The target is the bacterial UPF0225 protein ETU37_19980.

Target sequence: MGEPCPCGSGGPYVACCDPLHDGGAAATAEALMRSRYAAYALDRTDYVFRTWHPRTRPDDLTSAPMTWLGLDVLRTEDGGPDDDTGVVEFVARYQGPRGVERVHEVSRFERRAGRWVYVDGVVS

Starting nanobody binder: EVQLVESGGGLVQPGRSLTLSCAASGFNVFTNTMGWYRQAPGKQRELVAAIFRFQIKYADSVKGRFTISRDNAKNSIYLQMNSLRPEDTALYYCAAGRSRGEFDYWGQGTQVTVSS

Every structure and binding outcome here is a prediction from a computer model of the interface, not a measurement.

## Round 1: Position 33

Problem: Thr33, in the binder's CDR1 loop, makes no lasting contact with the target. What does Thr33→Met do?

Solution: The modelled interface improves greatly, and this variant becomes the parent for the next swap. Met33 rests against target Leu61, probably because its longer, nonpolar side chain spans a gap that threonine cannot. Binder Arg53 also gains contact with target Trp52 and a hydrogen bond to the backbone of target Gly121.

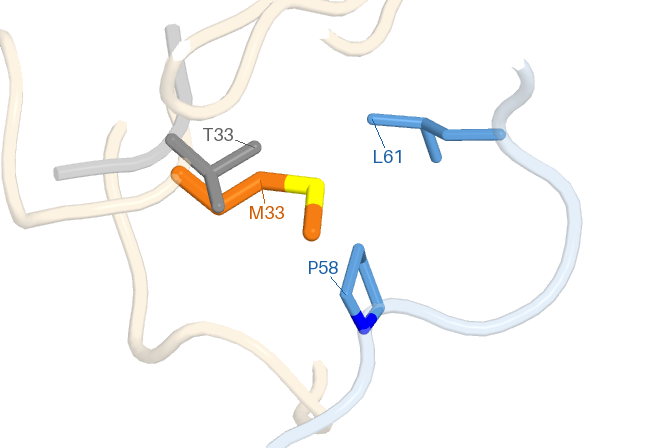
Thr33→Met near target Pro58 and Leu61, with the old side chain gray, the new one orange and target residues blue. Only one of the repeated predictions is pictured each time, with dashes for its possible hydrogen bonds; the text goes by what most predictions agree on, which may be fewer bonds.

## Round 2: Position 28

Problem: Binder Asn28, in CDR1, only grazes target Val123. How does Asn28→Ile compare?

Solution: The predicted effect is neutral, and the parent stays. Isoleucine also just brushes Val123, so its hydrophobic surface seems to go unused.

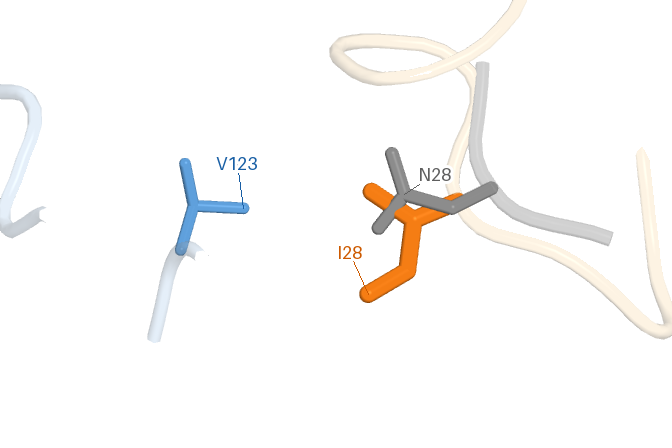
Asn28→Ile beside target Val123.

## Round 3: Positions 57 and 100

Problem: Binder Lys57, in CDR2, lies against target Asp60 and Leu61. Arg100, in CDR3, forms a salt bridge with target Asp59 and a hydrogen bond to the backbone of target Pro54. What follows from Lys57→His with Arg100→Thr?

Solution: The predicted effect is strongly negative. His57 merely skims target Thr62, and Thr100 hardly reaches target Thr56, Arg57 and Asp59. Removing two positive charges beside two aspartates is a likely cause, though the pair does not reveal each swap's share.

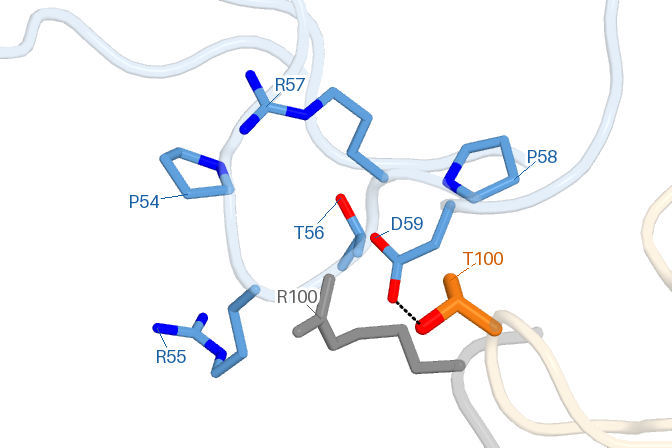
Arg100→Thr beside the target stretch from Pro54 to Asp59.

## Round 4: Position 57

Problem: The parent's Lys57 touches target Asp60 and Leu61. What happens with Lys57→Val alone?

Solution: The modelled interface deteriorates sharply, and the binder can no longer be placed reliably. Short, branched valine probably lacks both the reach to cover Leu61 and the charge to complement Asp60.

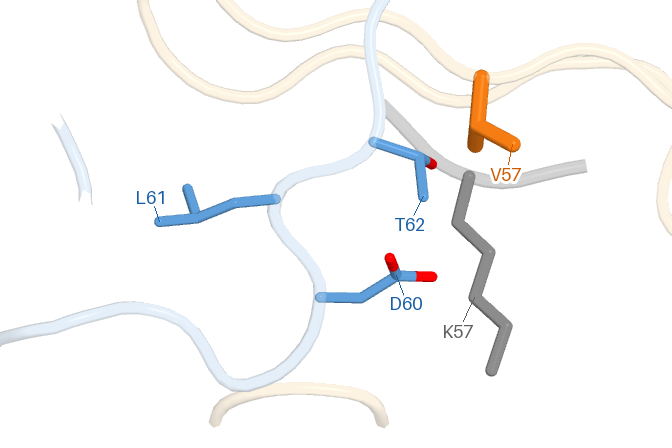
Lys57→Val with target Asp60, Leu61 and Thr62.

## Round 5: Positions 56 and 100

Problem: Binder Ile56, in CDR2, touches target Ala64 and shares a backbone hydrogen bond with target Thr62, while binder Arg100 engages target Pro54 and Asp59. How do Ile56→Trp and Arg100→Trp fare together?

Solution: The predicted effect is negative, and the binder shifts on the target. Trp56 now meets target Gly96 and Pro97, and Trp100 meets target Asp60 and Thr62. The salt bridge is gone, as is the contact between binder Met33 and target Leu61. The two bulky rings appear to find new partners at the expense of the original fit.

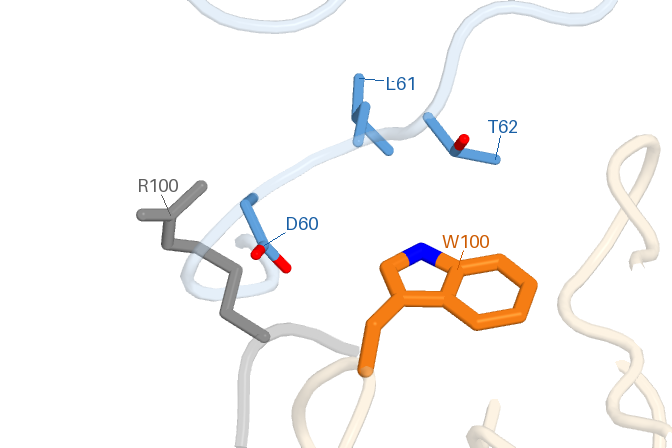
Arg100→Trp near target Asp60, Leu61 and Thr62, with the old binder overlaid on the new pose.

## Round 6: Positions 52 and 54

Problem: In CDR2, binder Phe52 lies against target Trp52 and Pro58. Binder Phe54 nestles among target Met66, Trp68, Tyr94 and Val103, its backbone bonded to that of target Ala64. What do Phe52→Tyr and Phe54→Asn do?

Solution: The modelled interface deteriorates severely, leaving no trustworthy arrangement from which to read contacts. Both swaps bring polar groups to largely nonpolar surfaces, and either could be responsible.

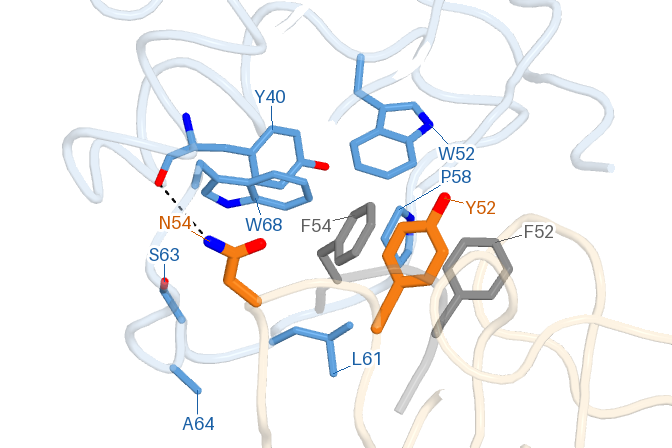
Phe52→Tyr and Phe54→Asn among target residues including Tyr40, Trp52, Pro58 and Trp68.

## Round 7: Position 54

Problem: Binder Phe54 contacts target Met66, Trp68, Tyr94 and Val103. What is the effect of Phe54→Ser by itself?

Solution: The predicted effect is strongly negative, and no dependable complex emerges. Serine could in principle keep the backbone bond to target Ala64, so the loss probably comes from leaving a hydrophobic pocket unfilled.

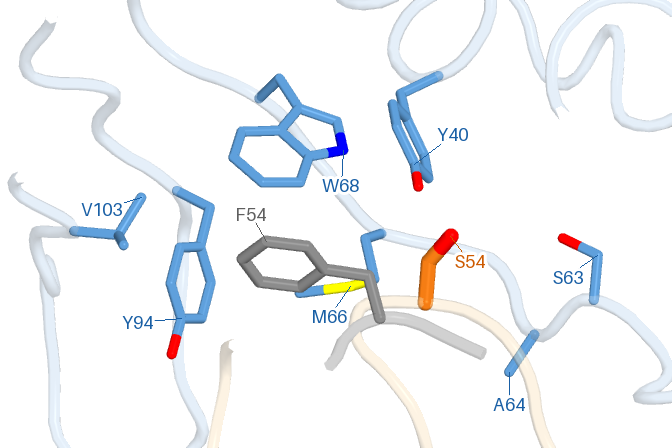
Phe54→Ser with target residues including Met66, Trp68, Tyr94 and Val103.

## Round 8: Position 53

Problem: Binder Arg53, in CDR2, forms a salt bridge with target Glu105, hydrogen-bonds to target Tyr118 and the Gly121 backbone, and leans on target Trp52. What does Arg53→Ile bring?

Solution: It brings a large deterioration in the modelled interface, and the binder's placement becomes uncertain. Arginine's charged tip can donate hydrogen bonds to several partners at once. Isoleucine can donate none from its side chain, which likely explains the result.

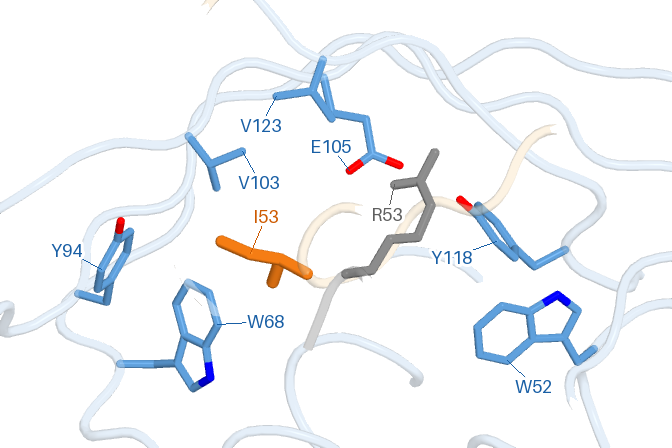
Arg53→Ile with target residues including Trp52, Glu105 and Tyr118.

## Round 9: Position 99

Problem: Binder Ser99, in CDR3, is in faint contact with target Thr56 and Pro58. How does Ser99→Pro fare?

Solution: The predicted effect is neutral, so the parent keeps serine. Pro99 settles against target Pro58, but binder Arg100 now sits close to the like-charged target Arg57. Added packing and repulsion may roughly cancel.

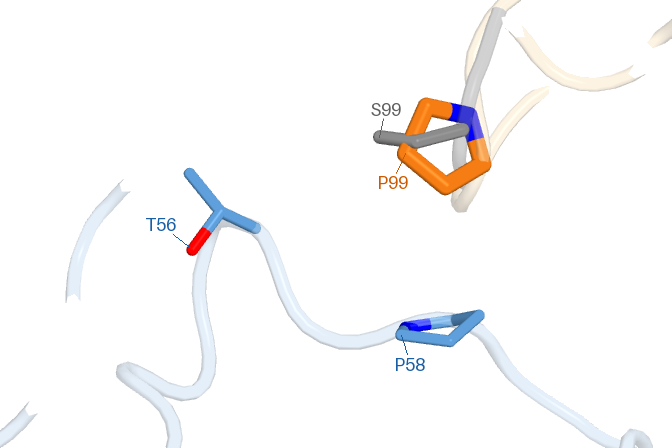
Ser99→Pro beside target Thr56 and Pro58.

## Round 10: Position 100

Problem: Binder Arg100 pairs with target Asp59 and bonds to the backbone of target Pro54. What happens with Arg100→Tyr?

Solution: The modelled interface deteriorates greatly, with no convincing binding geometry. This target loop offers a carboxylate and backbone oxygens, which plausibly suit a flexible, positive side chain better than a neutral ring.

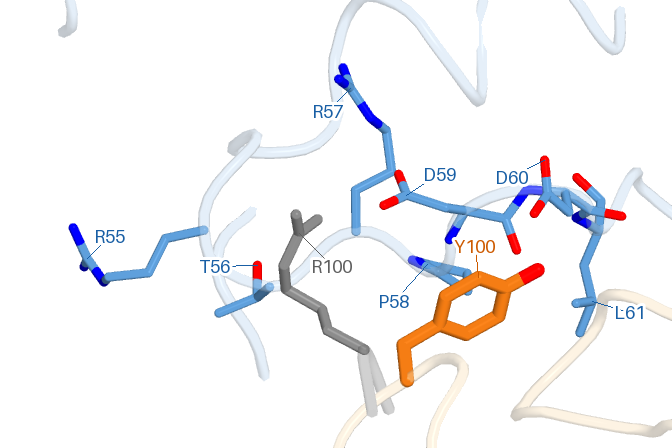
Arg100→Tyr beside target Arg55 through Leu61, with the variant overlaid on the parent's pose.

## Round 11: Position 55

Problem: Binder Gln55, in CDR2, hydrogen-bonds to target Tyr40 and Ser63 and also touches target Trp52, Pro58, Leu61 and Thr62. What does Gln55→Ser do?

Solution: The predicted effect is negative by a wide margin. Ser55 retains only the contact with target Leu61, which binder Met33 no longer touches. Serine is polar but apparently too short to reach glutamine's partners, and a new salt bridge from binder Lys57 to target Asp60 does not compensate.

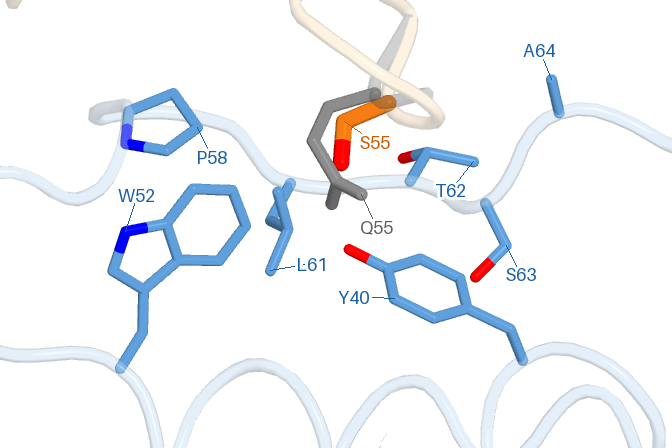
Gln55→Ser with target residues including Tyr40, Trp52, Leu61 and Ser63.

## Round 12: Position 54

Problem: The ring of binder Phe54 sits among target Met66, Trp68, Tyr94 and Val103. How does Phe54→Val compare?

Solution: The modelled interface deteriorates steeply, and the model cannot settle on a bound position. Taken with the serine result, this suggests that nonpolar character is not enough: the pocket also seems to need the size or flat shape of a ring.

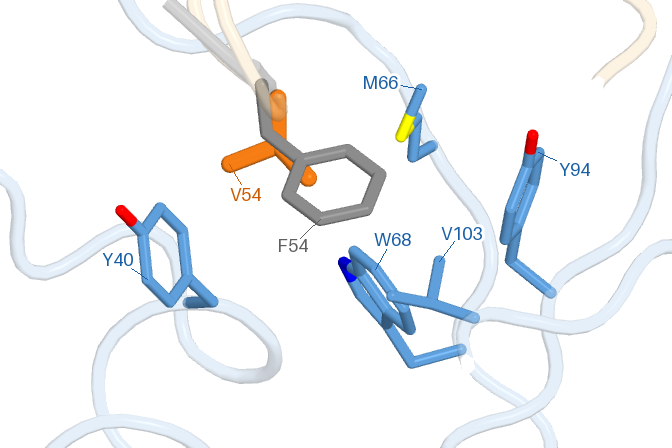
Phe54→Val with target Tyr40, Met66, Trp68, Tyr94 and Val103.

## Round 13: Positions 55 and 99

Problem: Binder Gln55 bonds to target Tyr40 and Ser63, while binder Ser99 lightly brushes target Thr56 and Pro58. What comes of Gln55→Phe with Ser99→Gly?

Solution: The predicted effect is negative. Phe55 makes broad contact, reaching target Val48 and Phe49 in a helix, but gives up glutamine's hydrogen bonds. Gly99 has no stable partner, and binder Arg53 loses its bond to target Gly121. The missing bonds may outweigh the extra packing, or glycine may loosen CDR3.

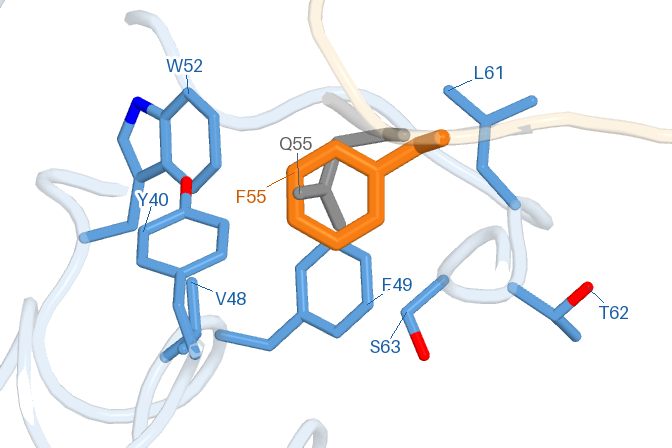
Gln55→Phe with target residues including Tyr40, Val48, Phe49 and Trp52.

## Round 14: Positions 31 and 56

Problem: Binder Thr31, in CDR1, rests on target Val123. Binder Ile56 touches target Ala64 and pairs backbones with target Thr62. What do Thr31→Ile and Ile56→Lys do together?

Solution: The predicted effect is strongly negative, and the complex is too uncertain to assign contacts. Lysine may put a charge where a nonpolar group fits better, or isoleucine may crowd Val123. Neither swap is tested alone.

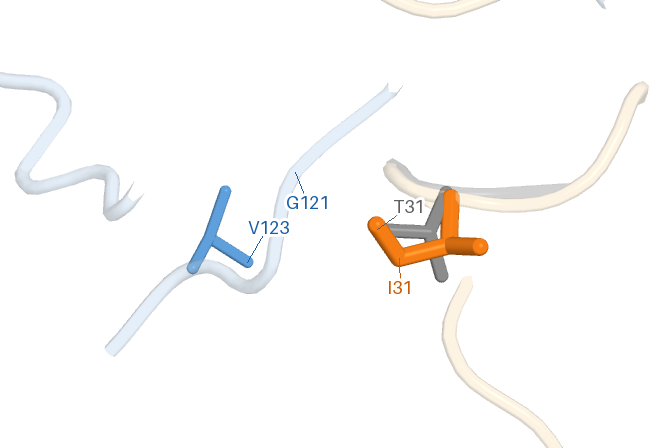
Thr31→Ile near target Gly121 and Val123, with the variant overlaid on the parent's pose.

## Round 15: Positions 56 and 98

Problem: Binder Ile56 contacts target Thr62 and Ala64, whereas Arg98, in CDR3, has no consistent target partner. What is the result of Ile56→Phe with Arg98→Asp?

Solution: The modelled interface improves, and both swaps join Met33 in the new parent. Phe56 keeps the backbone bond and lies along target Thr62, Ser63 and Ala64. Binder Phe54 gains target Tyr40 but loses target Val103 and its backbone bond to Ala64. Asp98 makes no lasting contact. The ring's wider coverage may help, or Asp98 may act indirectly through charge or loop shape, so neither can take the credit.

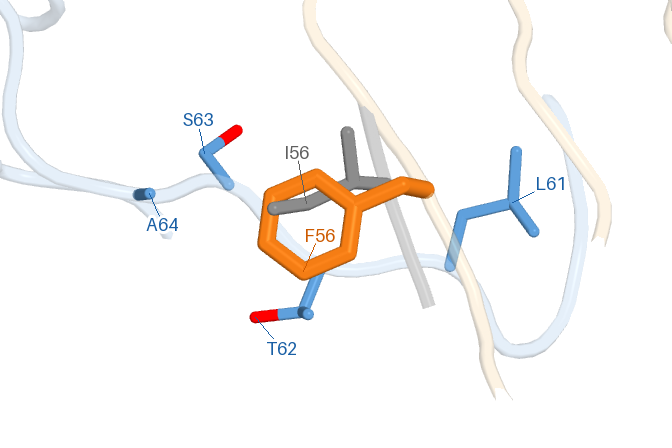
Ile56→Phe along target Leu61, Thr62, Ser63 and Ala64.

## Round 16: Positions 28 and 56

Problem: Binder Asn28 just reaches target Val123, and binder Phe56 covers target Thr62 to Ala64. How does Asn28→His with Phe56→Ile compare?

Solution: The modelled interface holds about level, and the parent keeps Asn28 and Phe56. His28 sits against Val123. Ile56 keeps the backbone bond to Thr62 but packs only against Ala64, to which binder Phe54 regains its backbone bond. Either the ring at 56 matters little, or these gains offset its removal.

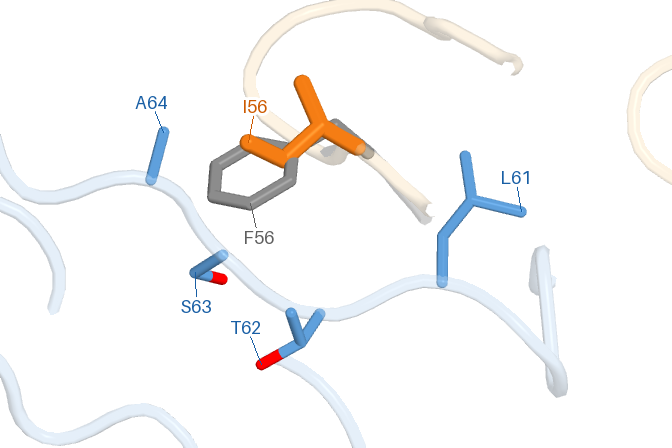
Phe56→Ile along target Leu61, Thr62, Ser63 and Ala64.

## Round 17: Position 100

Problem: In this parent, binder Arg100 touches target Thr56, bonds to the backbone of target Arg57 and forms a salt bridge with target Asp59. What does Arg100→Lys do?

Solution: The predicted effect is positive, and Lys100 enters the parent. It keeps the salt bridge and the Arg57 bond, adds a hydrogen bond to the backbone of target Pro54, and lies against target Arg55 and Arg57. Lysine preserves the charge, and its compact tip probably fits more easily among the loop's backbone oxygens.

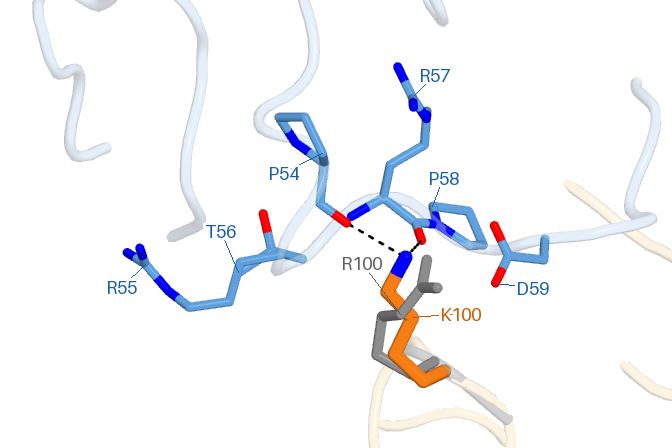
Arg100→Lys beside the target stretch from Pro54 to Asp59.

## Round 18: Position 52

Problem: Binder Phe52 presses against target Trp52 and Pro58. What follows from Phe52→Asn?

Solution: The modelled interface deteriorates greatly, so the parent stands. Asn52 keeps Pro58 but loses the target tryptophan. Binder Arg53 also loses its bond to target Gly121, and binder Lys57 leaves target Leu61. The ring thus seems both to cover nonpolar surface and to steady its CDR2 neighbours.

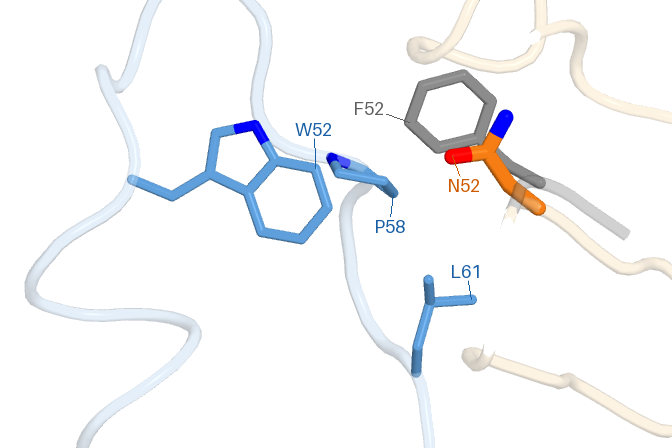
Phe52→Asn with target Trp52, Pro58 and Leu61.

## The resulting design

The best design is the variant from round 17, which carries Thr33→Met, Ile56→Phe, Arg98→Asp and Arg100→Lys. Its interface is modelled with confidence and improves greatly on that of the start.

Final sequence: EVQLVESGGGLVQPGRSLTLSCAASGFNVFTNMMGWYRQAPGKQRELVAAIFRFQFKYADSVKGRFTISRDNAKNSIYLQMNSLRPEDTALYYCAAGDSKGEFDYWGQGTQVTVSS

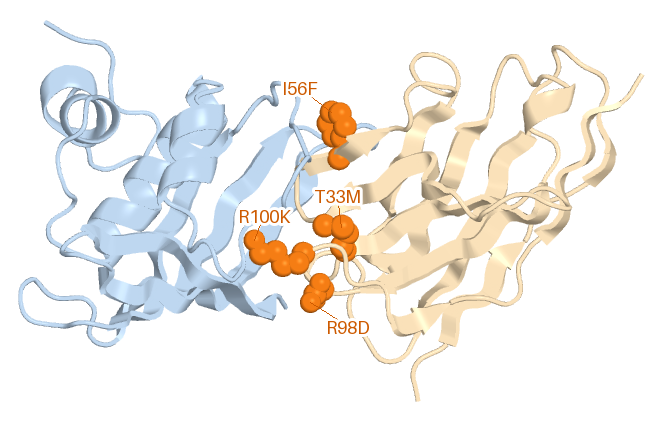
The whole final complex, with the target pale blue, the binder pale orange and the side chains that differ from the start as orange spheres.

## What this target wants

The predictions favor an interface built around the binder's CDR2. Phenylalanine suits position 52, against target Trp52 and Pro58, and position 54, among target Tyr40, Met66, Trp68 and Tyr94. Long polar side chains are favored around them: Arg53 for target Glu105, Tyr118 and Gly121, Gln55 for target Tyr40, and Lys57 for target Asp60 and Leu61. Position 56 pairs its backbone with target Thr62 and appears to accept phenylalanine or isoleucine.

Outside CDR2, the predictions favor methionine at binder position 33, reaching target Leu61, and a positive charge at 100, preferably lysine, for target Asp59 and the nearby backbone. Binder Phe30 and Thr31 cover target Val123. Positions 28 and 99 tolerate some change, and the separate contribution of Asp98 remains unknown.

The predictions disfavor shrinking the binder's rings at 52 and 54, shortening Gln55, and removing the positive charge at 53, 57 or 100. Bulk alone is no remedy: the paired swaps that put tryptophans at 56 and 100, or phenylalanine at 55, gain new contacts but give up hydrogen bonds, and their predicted effect is negative.